The target was a thermonuclease family protein from Rhodospirillales, possibly a single domain of it.

Target sequence: MHVKRTLAWLFLTAALAPAAGAAPLRCPEDAEGGACVWGRAEGFEASAVQVRGLRIQLLGVQAPSPRDLCTNKTAKTEFACGRPANKRMGELLAKGVACDIMDVTGDTLYGRCRVAEGDLARMLVTAGLLRATKDGAYEPEQVAAMAGRKGLWAADIIPPKDWEAARRRSEKD

The starting design was a 77-residue minibinder: MTKEELIEFYVKLLRVIARQSDLPPEDLEDEDEEQGIKFNNFPKTEKSEKLYELFRNGELDKLSDEELRELLEDVFE

Backbone model:
Amino acid sequence: MHVKRTLAWLFLTAALAPAAGAAPLRCPEDAEGGACVWGRAEGFEASAVQVRGLRIQLLGVQAPSPRDLCTNKTAKTEFACGRPANKRMGELLAKGVACDIMDVTGDTLYGRCRVAEGDLARMLVTAGLLRATKDGAYEPEQVAAMAGRKGLWAADIIPPKDWEAARRRSEKD
Amino acid sequence: MTKEELIEFYVKLLRVIARQSDLPPEDLEDEDEEQGIKFNNFPKTEKSEKLYELFRNGELDKLSDEELRELLEDVFE
């Protein structure tokens, strides 16, 4: 059986696929919600994006309060608890965003946003940078982030009290 | 969404877009650019063209919520 030669050839062809750099993010014809917006975006605070001037709060997540201070015990530094989420969001938004607008309350748009790497809110919860809401889609990701000590769940971080309370509830369940 | 839910959603959404967005007036149905906005259940009719004209002219902000609701009810008939 001389299958080994075929595998080597396949490695060469896989290296020639730069077009997997993806089509621009666009709203699909069958997008969820009543509207969809796409384009260049920036992170806004810890859990929203701004695209086409519209501020869209991510559904299913909770950001730390803007006043919450976290401590890195190893570095002996304090930082705004939402800053890691805002920074990571900026990295993930580099190739644009597409957001399904699912709800409007007052002047606030709420949506689900995708970046080139996938669902933005899911990635932020998985990284331990935002919490999931109780009825949101991302509770499994939060459980995994807590178990893996990711982001603000890390052992050398003193997080806000509500993060400690969430961990205690998860351990009882 | 029901028709009533869509109308209320669009009343609120169009108000926010008129106040916050940086959309050029002609871009409501811009599918060919690197950025844009798309309304997923919005009929393309002569009645909806009136709404687009109000948006393009910057006049949506001048309608009351009830006036905008009535216009949208005509659009979705």
């Amino acid at each position: 059986m001389h299958v080994k030669r075929t595998l080597a050839w396949l490695f060469l062809t896989a290296a020639l696929a730069p077009a997997a750099g993806a089509a621009p993010l666009r709203c699909p014809e069958d997008a969820e919600g009543g509207a969809c917006v796409w384009g260049r975006a920036e992170g806004f605070e810890a859990s929203a994006v701004q695209v086409r001037g519209l501020r869209i709060q991510l559904l299913g997540v909770q950001a730390p309060s803007p006043r919450d201070l976290c401590t890195n015990k190893t570095a002996k530094t304090e930082f705004a608890c939402g800053r890691p989420a805002n920074k990571r969001m900026g990295e993930l938004l580099a190739k644009g965003v597409a957001c399904d607008i699912m709800d409007v309350t007052g002047d606030t748009l709420y949506g689900r946003c995708r970046v080139a790497e996938g669902d933005l809110a899911r990635m932020l919860v998985t990284a331990g940078l935002l919490r999931a809401t109780k009825d949101g889609a991302y509770e499994p990701e939060q459980v995994a982030a807590m178990a893996g000590r990711k982001g603000l769940w890390a052992a050398d971080i003193i997080p806000p009290k509500d993060w400690e309370a969430a961990r205690r509830r998860s351990e009882k369940d | 969404m029901t028709k009533e839910e869509l109308i209320e959603f669009y009343v609120k959404l169009l108000r926010v877009i008129a106040r916050q967005s940086d959309l050029p007036p002609e871009d409501l149905e811009d599918e060919d650019e690197e950025q844009g906005i798309k309304f997923n259940n919005f009929p393309k009719t002569e009645k909806s063209e009136k709404l687009y004209e109000l948006f393009r002219n910057g006049e949506l902000d001048k309608l009351s919520d009830e006036e905008l609701r009535e216009l949208l009810e005509d659009v979705f008939e």

The site on the target comprised strand residues G34 to G39, L54, R55, I101 to V104 and L109, with loops around R26 to G33, R52 and D107. The binder's first helix lay against the largely nonpolar patch of target G34, V104 and L109. A loop then passed target R52, and a short strand paired with the backbone of target C36 and W38.

All structures and changes in binding described here were computed, and none was measured. Each mutant was made from the incumbent, the best design up to that point, and compared with it. Residues belong to the binder unless marked as the target's.

## Mutant 1

When V16F, Q20L, E33I and G36D were introduced into the starting design, predicted binding declined sharply. The mutant could not be placed reliably on the target, so its contacts were unknown. Leucine could not have kept the side-chain hydrogen bond from Q20 to the target D107 backbone, and aspartate may have crowded the strand where G36 paired with target W38. The starting design remained the incumbent.

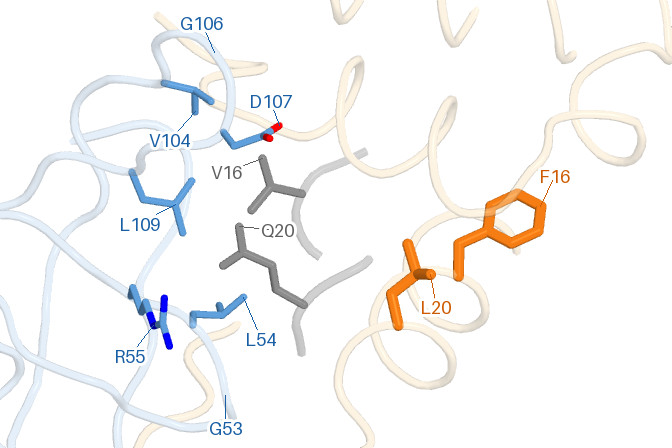
V16F and Q20L laid onto the earlier pose near target V104, D107 and L109, with old side chains gray, new ones orange and target residues blue. Throughout, dashed lines are the polar contacts of just the one model drawn; the description keeps to bonds found in a majority of the models.

## Mutant 2

Predicted affinity for the E31M, E33D mutant stayed about the same. Both loop glutamates had only grazed target R26 and W38. D33 formed a salt bridge with target R26, while M31 found no lasting partner. An exposed ion pair competes with water, which may be why it brought no net gain. Neither mutation was kept.

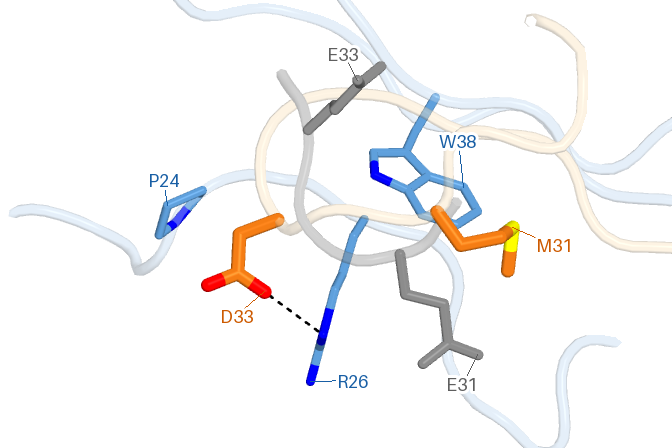
E33D and E31M near target R26 and W38, with the old binder laid onto the new pose.

## Mutant 3

When Y10W was applied, modelled binding persisted almost unchanged. Y10, in the first helix, had rested on target G34 and hydrogen-bonded to its backbone. Tryptophan lost the bond but still covered the glycine, suggesting that a broad ring could be enough there. Y10 was retained.

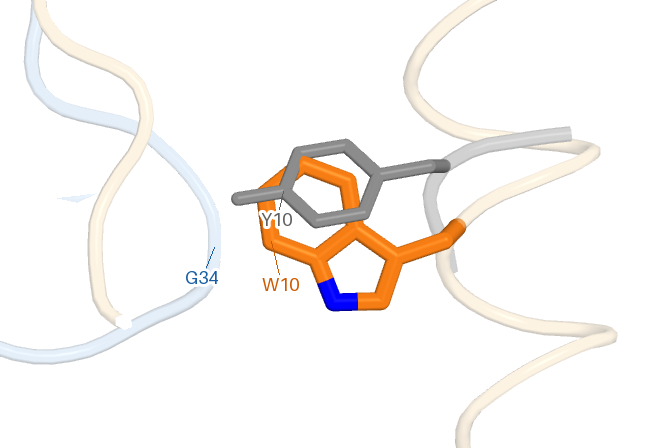
Y10W beside target G34.

## Mutant 4

The binder was changed by S21W and I37F, with no net effect on predicted binding. In the loop, W21 extended serine's contact with target L54 to target R52 and G53, and hydrogen-bonded to the target R52 backbone. In the strand, F37 reached beyond target V37 to target A35 and L54, but F39 lost its own contact with target A35. The added bulk seemed to be tolerated without reward, and neither mutation was kept.

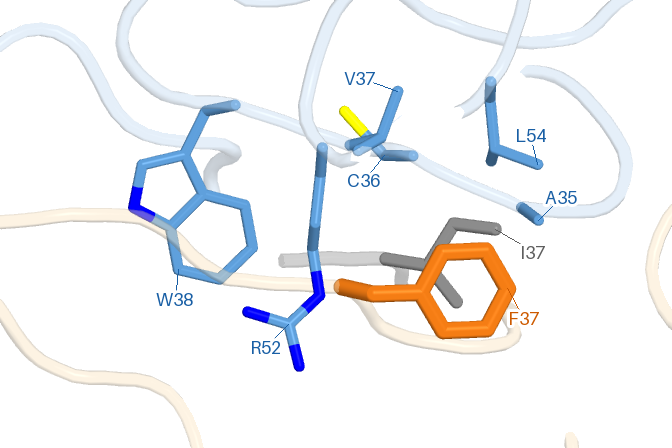
I37F near target A35, V37 and L54, with the old binder laid onto the new pose.

## Mutant 5

The model suggested that F9Q, R19Y, I37F and N40Y together hindered recognition of the target. In the helix, F9 had nestled against target G34, I101, D103 and V104, whereas glutamine scarcely reached the surface. Y19 gave up the salt bridge to target D107. F37 and Y40 both touched more of the target, with Y40 spreading along target P28 to A31, but this apparently could not offset the losses. The mutant was dropped.

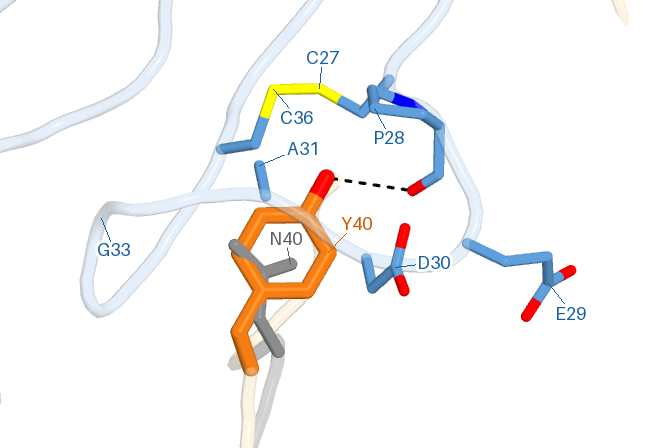
N40Y beside target P28, E29, D30 and A31.

## Mutant 6

If V16T, E31Y, E33S and K38I were made, the model indicated, binding would probably be improved. In the strand, K38 had formed a salt bridge and a hydrogen bond with target E29. Isoleucine surrendered both, kept the backbone pairing with target C36, and lay against target C27 and W38. Its branched, nonpolar side chain plausibly suited both the strand and those neighbours.

The S33 backbone hydrogen-bonded to target R26 and W38, Y31 leaned on target E29, and T16 sat between target V104 and L109. No one mutation could be credited, and all four entered the new incumbent.

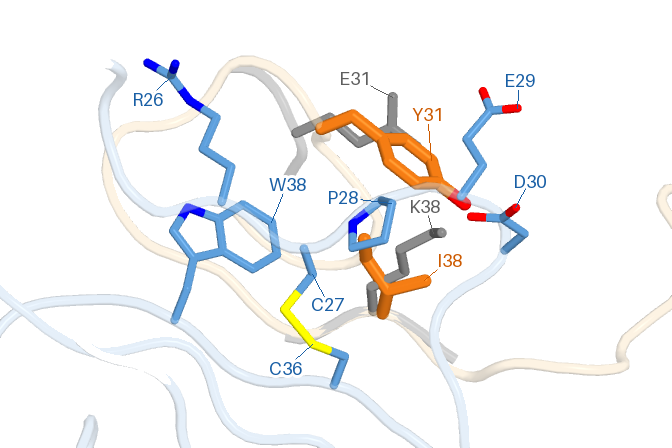
K38I and E31Y near target C27, E29 and W38.

## Mutant 7

When Q35N was introduced into the incumbent, predicted binding declined. Q35 had hydrogen-bonded to target R52 from the loop before the strand. The shorter asparagine still touched that arginine but bonded to the target R40 backbone instead. The salt bridge from D22 to target R52 disappeared too, as did contacts made by Y31 and D32. Glutamine's reach may have helped organize this region, and Q35 stayed.

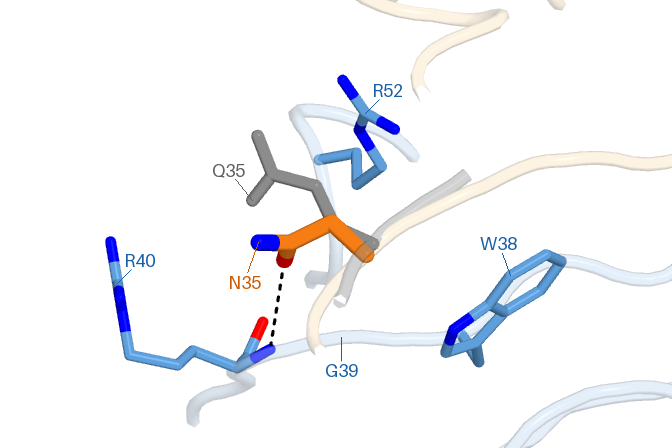
Q35N near target R40 and R52.

## Mutant 8

Predicted affinity for the T16V, D30E, Y31E, K47A mutant was essentially level with the incumbent's. V16 covered target V104 and L109 as threonine had, and also met target D107. E31 lost tyrosine's contact with target E29, and neither E30 nor A47, in the second helix, engaged the target. Since positions 16 and 31 had reverted at no apparent cost, the gain in mutant 6 more likely came from S33 or I38. The incumbent stood.

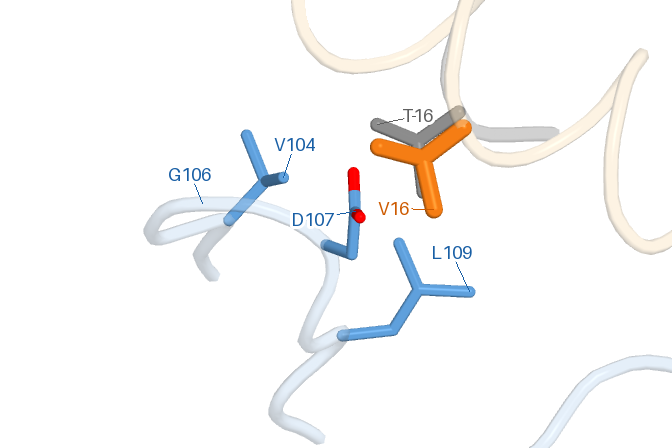
T16V near target V104, D107 and L109.

## Mutant 9

When N40P was applied, the predicted interaction with the target strengthened. N40, just after the strand, had hydrogen-bonded to the backbone of target A31 to G34. Proline gave up all of this and simply rested against target A31 and A35, so the contacts alone did not explain the gain. Its ring may have stiffened the loop while offering the alanines a nonpolar face. P40 was carried forward.

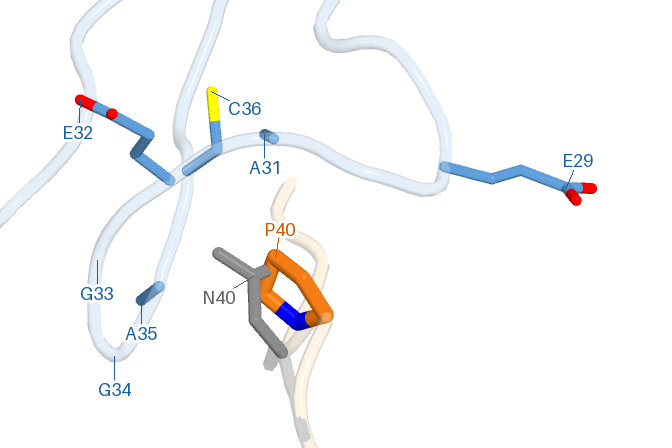
N40P near target A31, G34 and A35.

## Mutant 10

The binder was changed by Y10N and F39Q, and predicted binding was impaired. N10 no longer reached target G34. Q39 exchanged phenylalanine's contact with target A35 for hydrogen bonds to the backbone of target P28 and C36. The binder shifted, and I37 took over from G36 in pairing with target W38. The two rings may have been holding the strand in register. Both mutations were discarded.

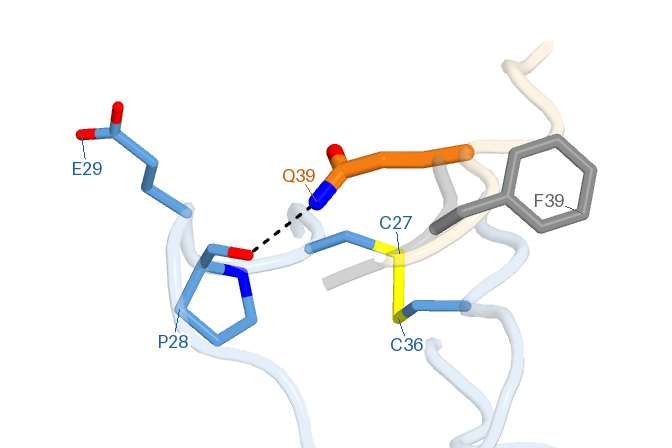
F39Q near target P28 and C36, with the old binder laid onto the new pose.

## Mutant 11

The model suggested that Y10L, S21I, Q35R and F39L greatly hindered recognition. L10 lost target G34, and L39 only brushed target G34 and A35, so leucine reproduced neither ring's contact despite being nonpolar. R35 hardly met target R52, perhaps through repulsion between like charges. I21 settled against target L54, evidently too little to compensate. The incumbent was unchanged.

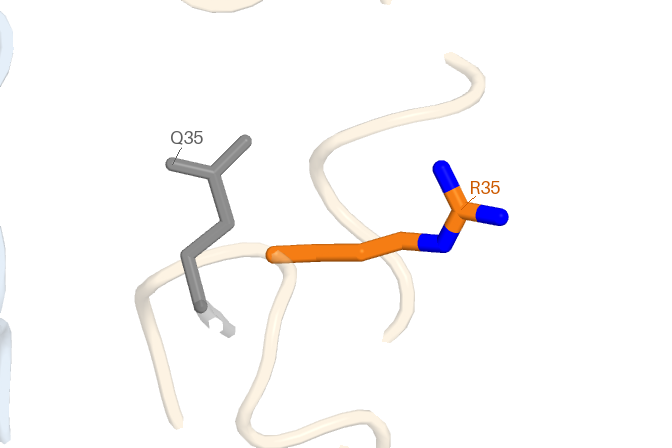
Q35R with the old binder laid onto the new pose, and no target residue close enough to be drawn.

## Mutant 12

If F39N were made, binding would probably be severely compromised, according to the model. Asparagine lost the contact with target A35 and made no steady replacement. The helix was affected too: F9 and L13 left target G34, and T16 left target V104. This single mutation suggested that F39, at the end of the strand, helped seat the helix as well as covering the alanine. F39 was retained.

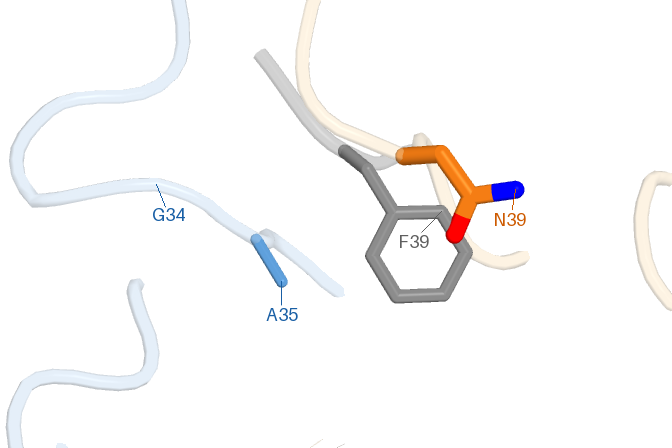
F39N near target G34 and A35.

## Mutant 13

When Y10H and G36Y were introduced, predicted binding fell steeply. H10 hydrogen-bonded to the target G33 backbone instead of covering target G34. Y36 lost glycine's backbone pairing with target W38, and the binder shifted. As with aspartate in mutant 1, there may have been no room for a side chain at position 36, although neither case isolated it. The mutant was dropped.

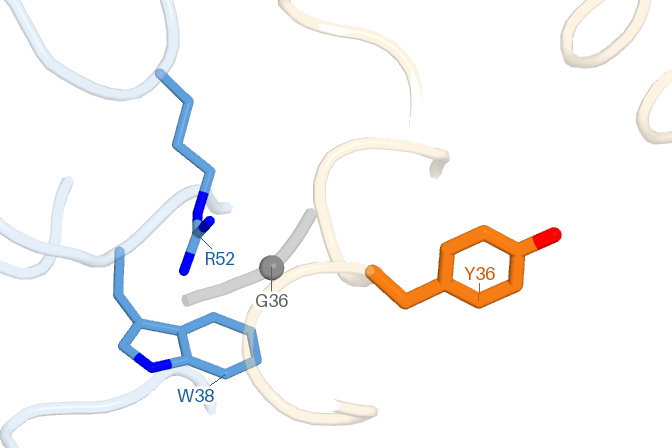
G36Y near target W38 and R52.

## Mutant 14

Predicted affinity for the T16F, D22Y, Q35M, F39Y mutant went far down. The binder adopted a different pose, with F16 against target D103 and V104 and away from target L109. Y22 lost the backbone pairing with target R52, M35 also left that arginine, and Y39 lost target A35. With so much displaced, no single cause could be identified, and nothing was kept.

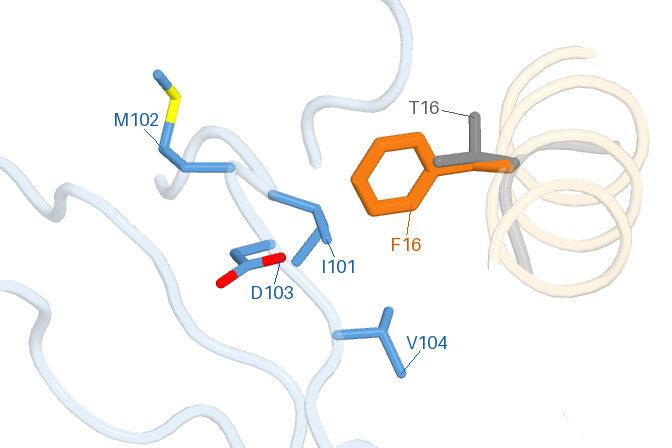
T16F near target D103 and V104, with the old binder laid onto the new pose.

## Mutant 15

When D30N and L63M were applied, modelled binding strengthened. The contacts did not account for this. Loop position 30 only skimmed the target before and after, position 63 had no steady contact, and K12 lost its hold on target V104. Removing a negative charge might have eased the approach to the acidic loop around target E29, but that was conjecture. Both mutations entered the incumbent.

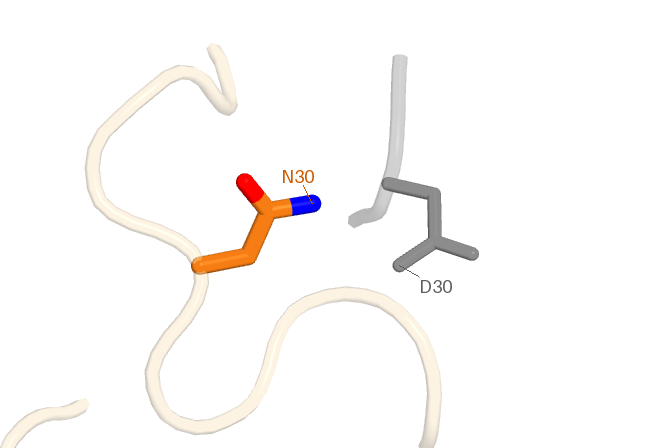
D30N with the old binder laid onto the new pose, and no target residue close enough to be drawn.

## Mutant 16

The binder was changed by T16V, S33D, I38K and P40N, and a large impairment of predicted binding followed. D33 traded serine's backbone bonds to target R26 and W38 for a salt bridge with target R26. K38 turned from target C27 and W38 toward target E29, and N40 regained its original hydrogen bonds. V16, tolerated in mutant 8, seemed the least likely cause. The result agreed with mutants 6 and 9 in favoring nonpolar contact along this edge, and the incumbent stood.

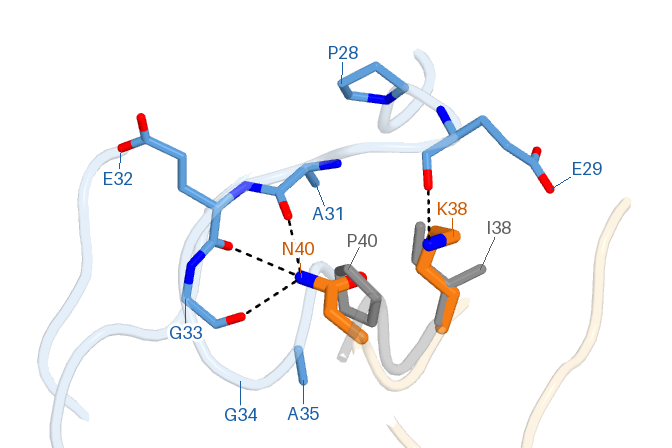
P40N and I38K near target E29, A31, G34 and A35.

## Mutant 17

The model suggested that Y10S, K12F, I37E and K44I strongly hindered recognition. No trustworthy pose emerged, so any explanation rested on the old contacts. Serine removed the ring over target G34, glutamate put a charge where I37 had met target V37, and I44 could not keep a salt bridge to target E29. K12 had been only marginally in contact. None was carried forward.

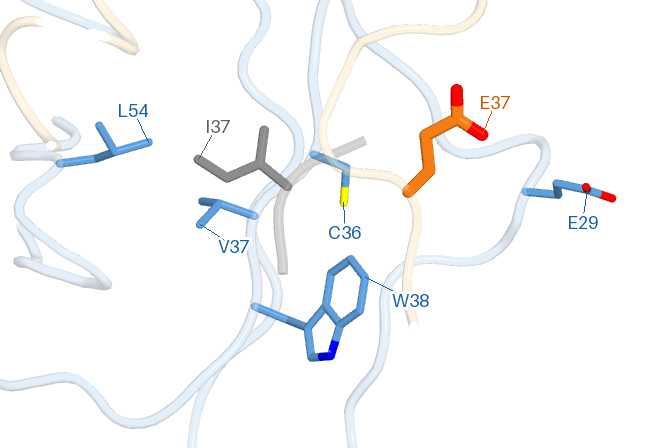
I37E laid onto the earlier pose near target C36, V37 and L54.

## Mutant 18

If Y31H were made, predicted binding would probably be badly compromised. Histidine lost tyrosine's contact with target E29. D27 and L28 moved onto target R52, while T16, I17 and Q20 lost contacts with target D107, L109 and L54, respectively. Because mutant 8 had tolerated glutamate here, losing the tyrosine contact was an insufficient explanation, and histidine may instead have rearranged the loop. Y31 was retained.

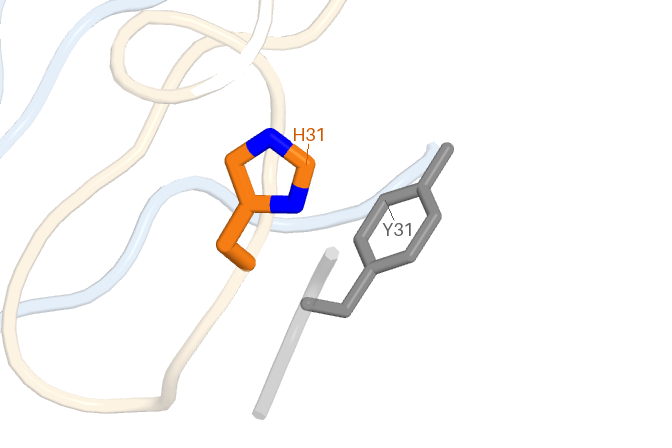
Y31H with the old binder laid onto the new pose, and no target residue close enough to be drawn.

## The best design

Mutant 15 was the best overall, carrying V16T, D30N, E31Y, E33S, K38I, N40P and L63M. Its predicted binding was far better than the starting design's, and its interface was modelled with confidence.

Final sequence: MTKEELIEFYVKLLRTIARQSDLPPEDLENYDSEQGIIFPNFPKTEKSEKLYELFRNGELDKMSDEELRELLEDVFE

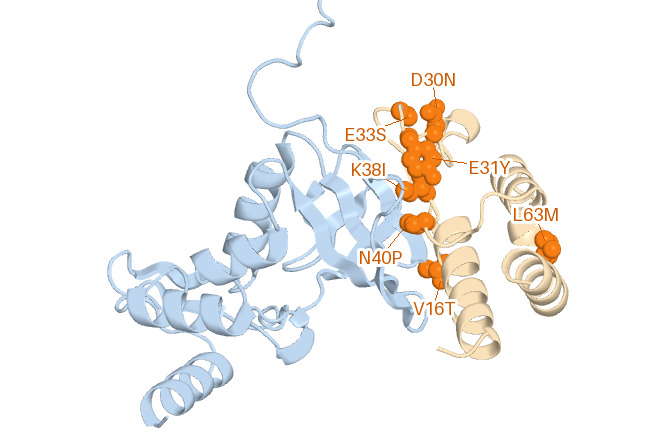
The whole final complex, with the target pale blue, the binder pale orange and side chains that differ from the start as orange spheres.

## What this target wanted

The predictions favored a helix with a mostly nonpolar face over target G34, V104 and L109: F9, L13 and I17, with tyrosine or tryptophan at position 10 and a small branched threonine or valine at 16. Polar contacts bordered this patch, with R19 and Q20 at target D107, and D22 and a full-length glutamine at 35 engaging target R52.

Along the target's strand edge, they favored backbone pairing through G36 and I38, preceded by S33. Nonpolar side chains suited the rest: isoleucine or phenylalanine at 37, isoleucine against target C27 and W38, and F39 and P40 over target A35.

The clearest things to avoid, each tested alone, were asparagine at 39, histidine at 31 and shortening Q35 to asparagine. Smaller residues at 10, phenylalanine at 16 and any side chain at 36 appeared only in mutants predicted to bind worse, though always alongside other mutations. Extra hydrogen bonds, salt bridges or bulk did not by themselves improve predicted binding.